Engineer: The target is a bacterial pyridoxamine 5'-phosphate oxidase N-terminal domain-containing protein.

Target sequence: MDGLMEAAAEVLRKILYINLATITPDGKPWNSPVYSAFDKDLNYYWLSYKLNQHSVNVRNNSSVFATVYDSTVPASTGFGVYFQGSARELKNPKEMFVAVKTVYGREKRKFRDITQFMKKFPRRIYQFKPDKVWVNGDGEIKGNFIDVRTELDLERLKKAVFRK

Starting minibinder: MEYYLRVELDDGEYFIFEIDNRTQAREAITDFFDYAKDEDEKLTITLYYEDEDGKYEVEIFLDNHTDDELEEALEKVDKFFDNQ

In silico complex, binder last:
């Protein structure tokens, strides 16, 4: 369990894009990888055109499943972090401040003109808030290896990511 | 009229927001006060607008995280809009 916790933390620190599974207005799955960053509570933030399909989907249904996965590893060694939670557009100045500070901090950029994410401008600021988290795990049925998902304690994962 | 809120961190990093009216400005100041207190951070906030004659502004310092500080900050916001 502690080994899985640290492996999860390493994937979250390393992998820059989060894959968002969202629901279209007519109930279909949609998947969007977005460049993102997270805060100390593992809230994820990204910037997107307000009329991108995943932006429309989130506005219609906040339920989101998200995946951070290291796809660069050899076969049979795949490992990822899987979140269930909710996403929304941020409109409150303080929340937008936190989000932009987090995203631009990861990009190592200083200037933050948040007016470009408001009003007449096309892009907006989004947050994903995780409720539950899993990682890849090993299982067995009748002597046959299977892939399973092992749930982690989200509060412990938050601490592990920022422990150093 | 387009109003702006410039939020500057102690290290000089800053963020700029567009604000519609007094109500939104007061809410933003309250939210940033809570943020600064919770994170034990210092913020310098400038509420301003600009026209052809110049820039009109008020500065708000969120440094000590007291109720008096918040009251003073909100009074500055109110005076800024009272002068419009």
């Amino acid at each position: 369990m502690d080994g899985l916790m640290e492996a999860a933390a390493e994937v979250l620190r390393k992998i820059l894009y989060i894959n968002l599974a969202t629901i279209t207005p007519d109930g279909k799955p949609w998947n969007s990888p977005v460049y993102s960053a997270f805060d100390k509570d593992l809230n994820y933030y990204w910037l997107s055109y307000k009329l991108n399909q995943h932006s429309v989907n989130v506005r219609n249904n906040s339920s989101v499943f998200a995946t951070v996965y290291d796809s660069t590893v050899p076969a049979s060694t795949g490992f990822g972090v899987y979140f269930q939670g909710s996403a929304r557009e941020l409109k409150n100045p303080k929340e937008m401040f936190v989000a932009v500070k987090t995203v631009y901090g990861r990009e190592k950029r200083k200037f933050r003109d948040i007016t470009q994410f408001m009003k007449k401008f096309p892009r907006r600021i989004y947050q994903f808030k995780p409720d539950k988290v899993w990682v890849n795990g090993d299982g067995e049925i009748k002597g046959n290896f299977i892939d399973v998902r092992t749930e982690l304690d989200l509060e412990r994962l938050k601490k592990a990511v920022f422990r150093k | 009229m387009e109003y702006y809120l410039r939020v500057e961190l102690d290290d000089g990093e800053y963020f700029i927001f567009e604000i519609d009216n007094r109500t939104q400005a007061r809410e933003a100041i309250t939210d940033f006060f809570d943020y600064a207190k919770d994170e034990d951070e210092k913020l310098t906030i400038t509420l301003y607008y600009e026209d052809e004659d110049g820039k009109y502004e008020v500065e708000i310092f969120l440094d000590n995280h007291t109720d008096d500080e918040l009251e003073e900050a909100l009074e500055k916001v109110d005076k800024f809009f009272d002068n419009q």

Analyst: All structures and binding changes here are computed predictions for each variant, not measurements.

Engineer: What does Ile19Phe do, in the binder's second strand?

Analyst: The modelled interaction stays about the same, so the starting design remains the baseline. Ile19 only grazes target Pro93, and the larger phenylalanine finds no consistent partner.

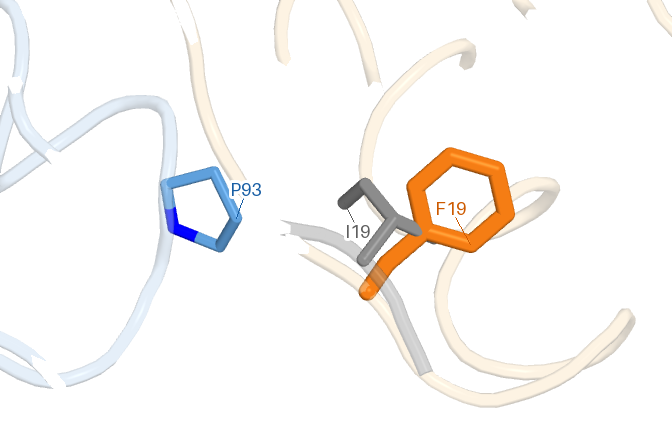
Ile19Phe near target Pro93, with the old side chain gray, the new one orange and the target blue. Dashes in these pictures mark polar contacts in a single prediction; the description keeps to bonds found in a majority of the models.

Engineer: And Tyr4His in the first strand, with Gln24Glu and Ala28Glu in the first helix?

Analyst: The modelled interaction gets weaker. Originally, binder Tyr4 rests against target Thr115, while Ala28 and, marginally, Gln24 meet target Pro93. The variant cannot be placed reliably, and no single substitution can be blamed.

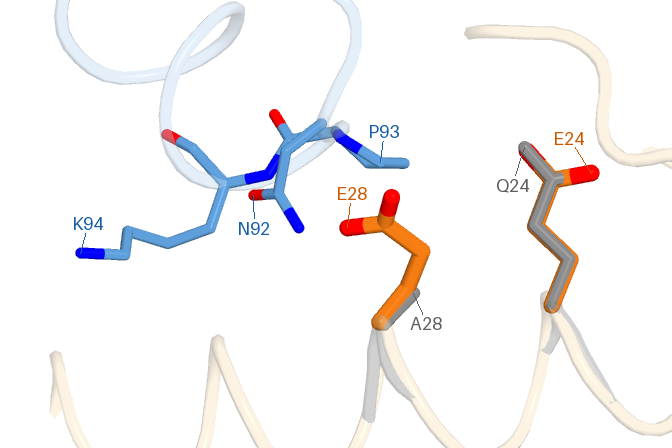
Ala28Glu and Gln24Glu, overlaid on the baseline pose, with target Asn92, Pro93 and Lys94.

Engineer: What about Glu18His, in the second strand?

Analyst: Predicted strength is essentially unchanged, and the baseline stands. Glutamate lies against target Lys119, while histidine also reaches Thr115 and Met118. Wider contact alone brings no gain here.

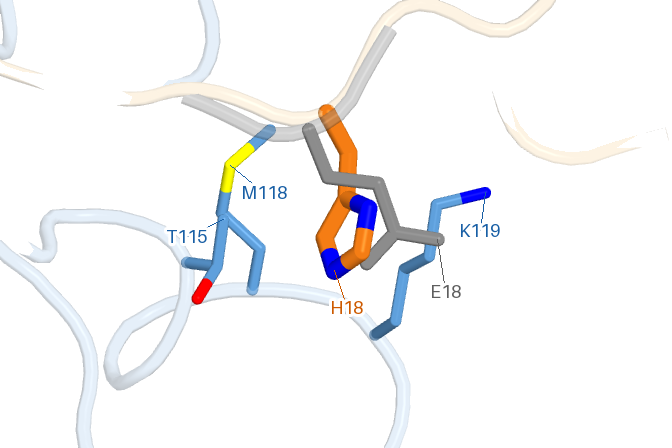
Glu18His with target Thr115, Met118 and Lys119.

Engineer: Suppose we combine Leu9Ile and Phe17Trp in the strands with Glu39Pro in the first helix?

Analyst: That weakens the modelled interaction and leaves the docking uncertain. Binder Leu9 and Phe17 normally share target Phe97, with Phe17 also touching Pro93 and Ile114, while Glu39 skims target Lys40. Tryptophan might crowd this patch, or proline might disturb the helix.

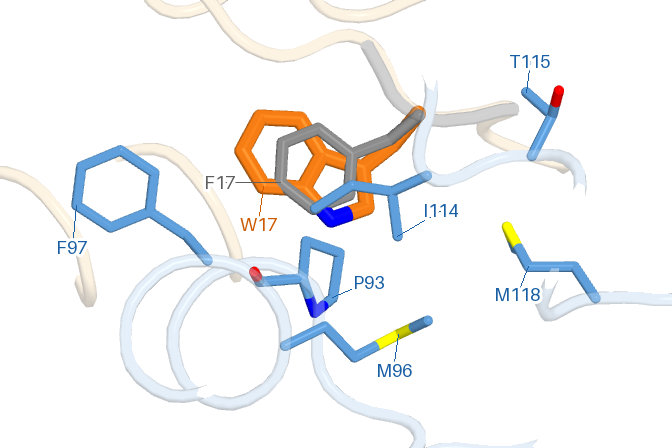
Phe17Trp among target residues including Pro93, Phe97 and Ile114.

Engineer: How does Glu18Gly fare?

Analyst: The modelled interaction weakens, with no dependable placement. Glycine has no side chain to lay against target Lys119, and its flexibility may loosen the binder's strand.

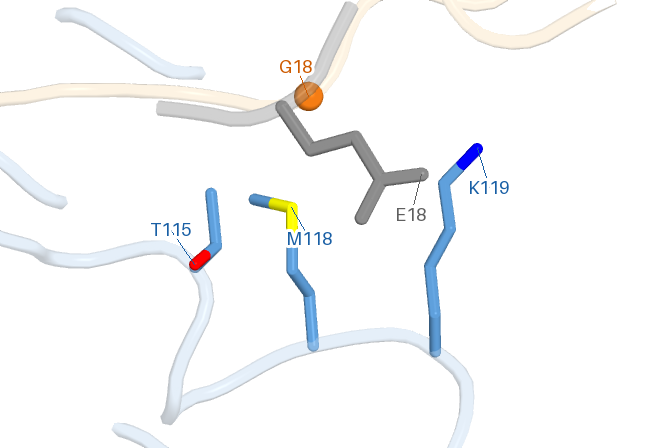
Glu18Gly with target Thr115, Met118 and Lys119.

Engineer: What happens with Phe32Arg, in the first helix?

Analyst: The modelled interaction gets much weaker. Phenylalanine sits against target Pro93, Lys94 and Phe97, whereas the variant has no clear binding position. A positive charge probably suits neither those nonpolar rings nor the lysine.

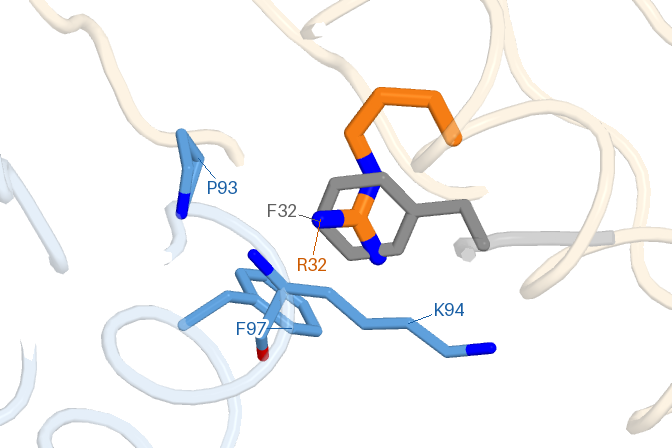
Phe32Arg with target Pro93, Lys94 and Phe97.

Engineer: And Tyr14Phe in the second strand, plus Ala28Val and Tyr35Val in the first helix?

Analyst: Together they greatly weaken the modelled interaction, leaving the new contacts uncertain. Binder Tyr35 covers target Lys94, Phe97 and Val98, which valine may be too short to do. But Ala28, against target Pro93, and Tyr14, brushing target Phe111 and Arg112, change too.

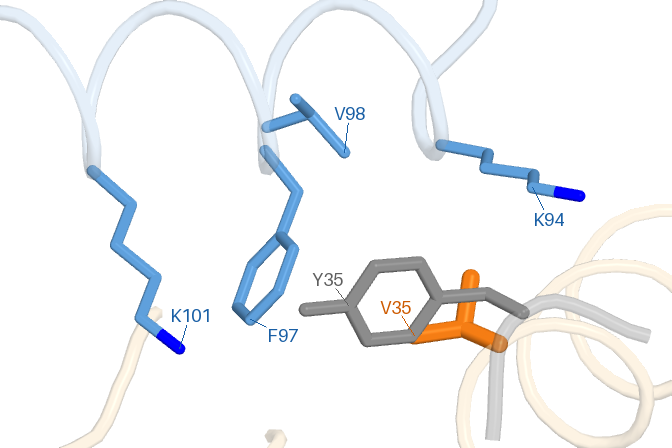
Tyr35Val with target Lys94, Phe97, Val98 and Lys101.

Engineer: What does Glu18Tyr give?

Analyst: A stronger modelled interaction, and this becomes the baseline. Tyrosine keeps the contact with target Lys119 and adds Thr115 and Met118. Histidine reaches the same residues without benefit, so the larger, less polar ring may cover them better.

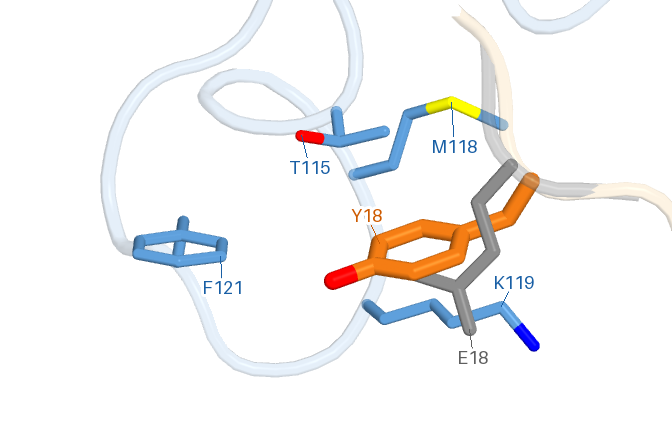
Glu18Tyr with target Thr115, Met118, Lys119 and Phe121.

Engineer: With Tyr18 in place, what about Val7Tyr in the first strand?

Analyst: The modelled interaction becomes far weaker. Tyrosine leans on target Phe97, which valine hardly reaches, but binder Leu9 loses its contacts with target Phe97 and Lys101. The added bulk seems to displace a useful neighbour.

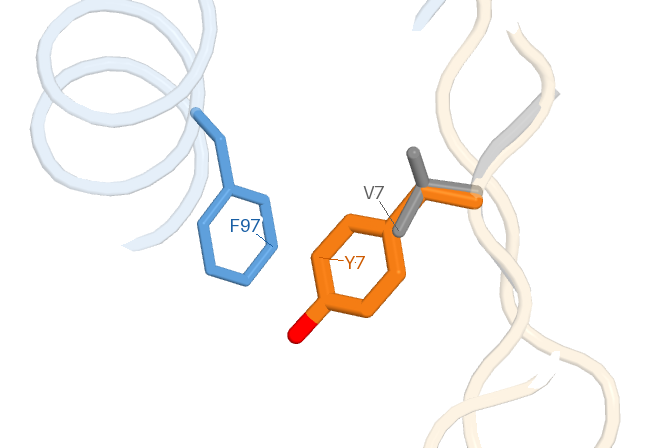
Val7Tyr beside target Phe97.

Engineer: And Phe17Tyr, in the second strand?

Analyst: It weakens the modelled interaction. The ring still meets target Pro93, Phe97 and Ile114 and gains a hydrogen bond to the Phe97 backbone, but binder Leu9 loses target Lys101. The new bond may not repay the cost of burying a hydroxyl.

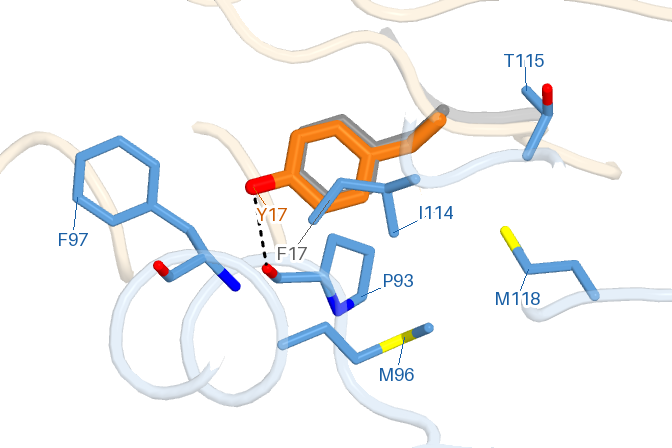
Phe17Tyr among target residues including Pro93, Phe97 and Ile114.

Engineer: How about Tyr14Ile and Phe15Tyr in that strand, with Lys79Glu in the second helix?

Analyst: The modelled interaction comes out weaker. Binder position 15 keeps target Phe97, Val100 and Lys101 but loses Phe111 and Ile114. Position 14 stays marginal, and 79 has no lasting contact either way. The lost packing may matter, though Phe15Tyr is not isolated as its cause.

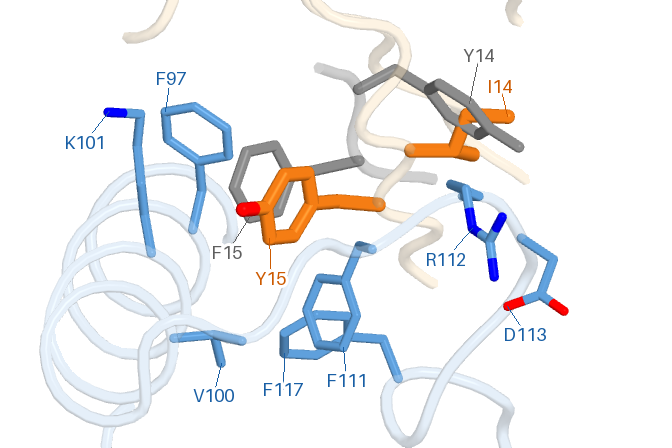
Phe15Tyr and Tyr14Ile with target residues including Phe97, Val100, Lys101, Phe111 and Arg112.

Engineer: What follows from Glu2Asn near the binder's start, with Glu13Arg and Tyr14Phe in the second strand?

Analyst: A much weaker modelled interaction, without a trustworthy arrangement. In the baseline, binder Glu2 forms a salt bridge with target Lys119, and Glu13 and, faintly, Tyr14 touch target Phe111. Removing two acids and adding arginine plausibly works against this positively charged surface.

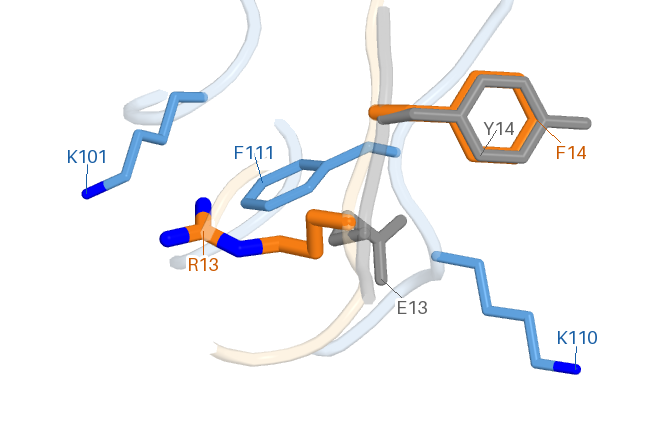
Glu13Arg and Tyr14Phe, overlaid on the baseline pose, with target Lys101, Lys110 and Phe111.

Engineer: And Ile16Val in the second strand, alongside Ala28Val and Tyr35Glu?

Analyst: The modelled interaction weakens sharply, and the placement is unresolved. Binder Ile16 makes backbone hydrogen bonds with target Ile114 and Thr115, which valine could in principle keep. Losing the Tyr35 ring over target Phe97, or crowding target Pro93 with Val28, seems likelier to matter.

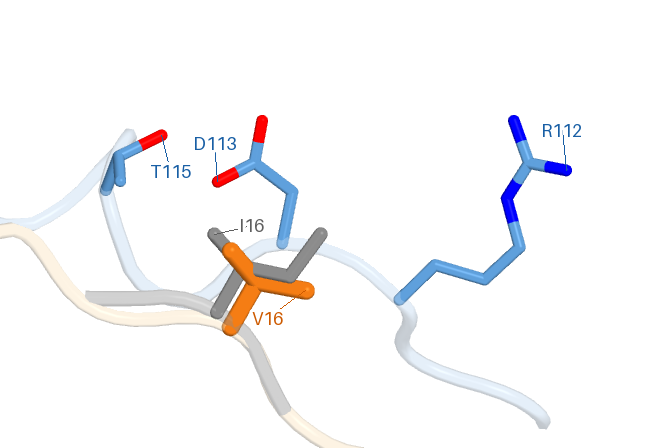
Ile16Val with target Arg112, Asp113 and Thr115.

Engineer: What about Leu9Glu in the first strand, with Glu13Phe and Phe15Tyr in the second?

Analyst: The modelled interaction gets much stronger, and all three join the baseline. Glu9 keeps leucine's contacts with target Phe97 and Lys101 and adds a salt bridge to that lysine. Position 13 trades target Phe111 for Lys108, Arg109, Lys110 and Arg112, whose long side chains can lie against an aromatic ring. Tyr15 gives up target Phe111 but hydrogen-bonds to Arg112.

Elsewhere, binder Val7 settles against target Phe97, and binder Asp11 and Tyr14 gain backbone hydrogen bonds to target Lys110, suggesting longer strand pairing. The credit belongs to the combination, especially as Phe15Tyr also appears in a variant predicted to be weaker.

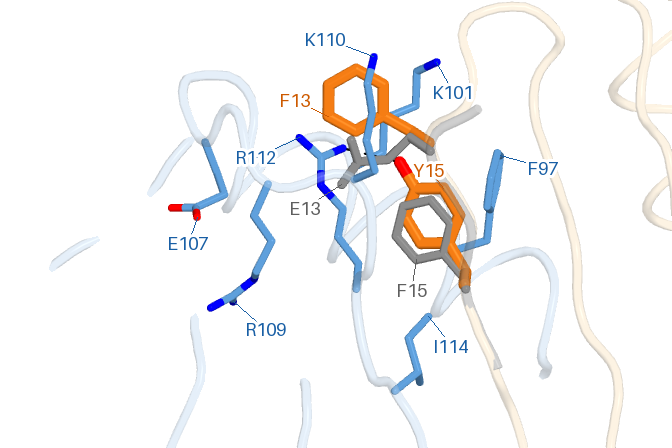
Phe15Tyr and Glu13Phe with target residues including Phe97, Lys101, Arg109, Lys110 and Arg112.

Engineer: On that baseline, what does Tyr35Trp do?

Analyst: It makes the modelled interaction far weaker. Tryptophan keeps target Lys94 and Phe97 but swaps Val98 for Lys101. Binder Tyr14 gains contact with target Arg112, yet it and Asp11 lose their bonds to target Lys110. The bigger ring may shift the binder enough to fray the strand pairing.

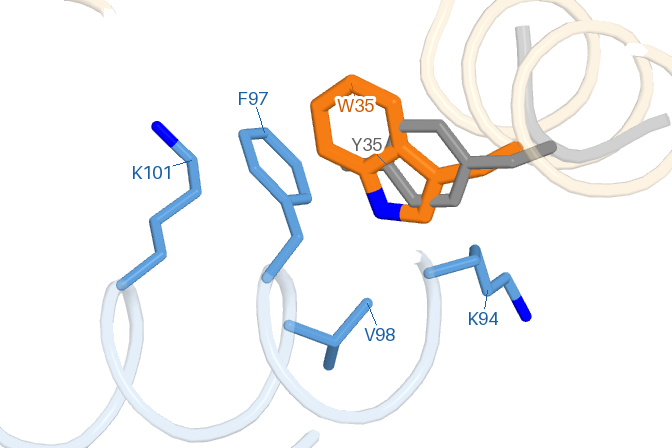
Tyr35Trp with target Lys94, Phe97, Val98 and Lys101.

Engineer: And Tyr18Gln?

Analyst: The modelled interaction is much weaker. Glutamine retains only target Lys119, giving up Thr115 and Met118, which supports the idea that tyrosine's broad ring matters here.

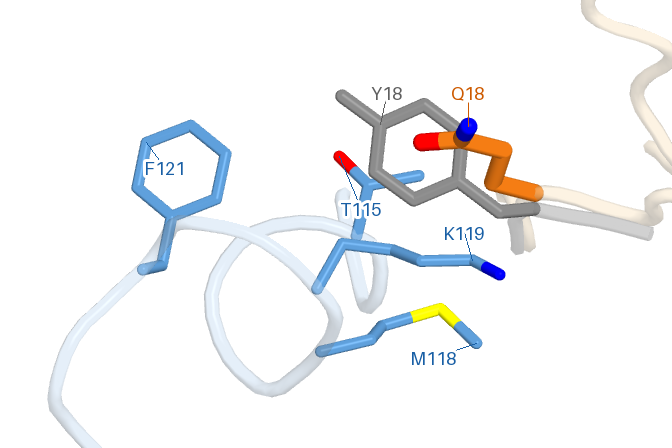
Tyr18Gln with target Thr115, Met118, Lys119 and Phe121.

Engineer: How does Asp31Leu fare, in the first helix?

Analyst: The modelled interaction weakens greatly, with no convincing docking. Aspartate hydrogen-bonds to target Asn92 and lies against Lys94. Leucine offers neither that bond nor a complementary charge, which probably explains the loss.

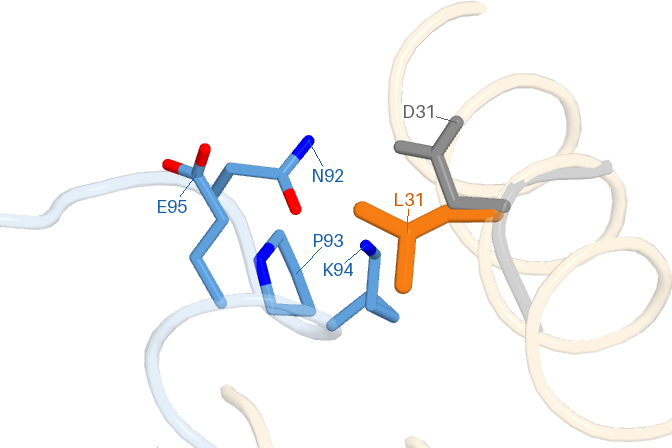
Asp31Leu, overlaid on the baseline pose, with target Asn92, Pro93, Lys94 and Glu95.

Engineer: What about Val7Tyr and Tyr18Phe, with Asp20Phe in the loop after the second strand?

Analyst: That gives a far weaker modelled interaction, and its geometry is uncertain. The substitutions remove the acid that pairs with target Lys119, strip the hydroxyl from the ring against target Met118, and add bulk beside target Phe97. Val7Tyr is unfavorable alone on an earlier baseline, so this says little about Phe18 itself.

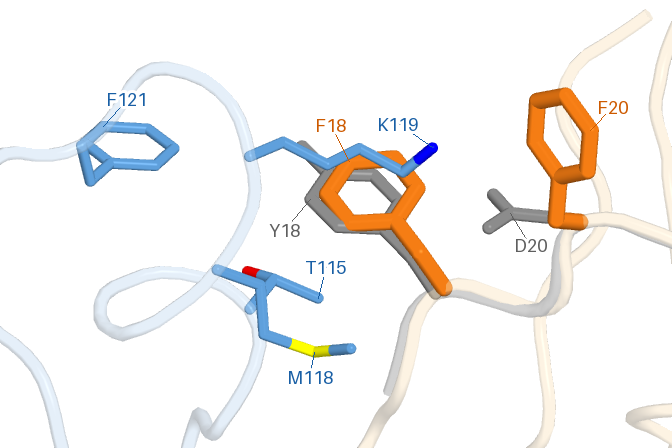
Tyr18Phe and Asp20Phe, overlaid on the baseline pose, with target Thr115, Met118, Lys119 and Phe121.

Engineer: Which design is best overall?

Analyst: The one carrying Leu9Glu, Glu13Phe, Phe15Tyr and Glu18Tyr. Its modelled interaction is much stronger than the starting design's, and its interface is confidently predicted.

Final sequence: MEYYLRVEEDDGFYYIFYIDNRTQAREAITDFFDYAKDEDEKLTITLYYEDEDGKYEVEIFLDNHTDDELEEALEKVDKFFDNQ

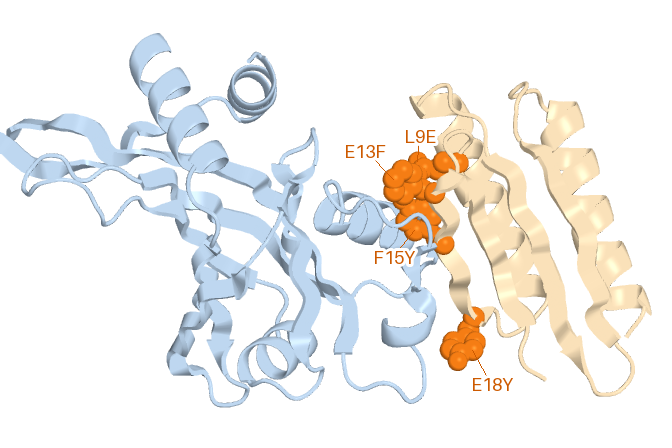
The final complex, with the target pale blue, the binder pale orange and the substituted side chains as orange spheres.

Engineer: So what does this target want from a binder?

Analyst: The predictions favor a strand whose backbone, at binder positions 14 and 16, pairs with the target between Lys110 and Thr115. Beside it, binder Tyr15, Phe17, Phe32 and Tyr35 gather aromatic rings around target Phe97, while Tyr18 covers target Thr115, Met118 and Lys119.

Around the rim, they favor partners for the target's basic residues: binder Glu9 for Lys101, Asp20 for Lys119, Asp31 for Lys94 and nearby Asn92, and Phe13 along the stretch from Lys108 to Arg112. The support for Glu9, Phe13 and Tyr15 comes only as a set.

They disfavor extra bulk at binder positions 7 and 35, a hydroxyl at 17, glycine or glutamine at 18, leucine at 31 and a positive charge at 32. A new contact is worth judging by what it displaces elsewhere.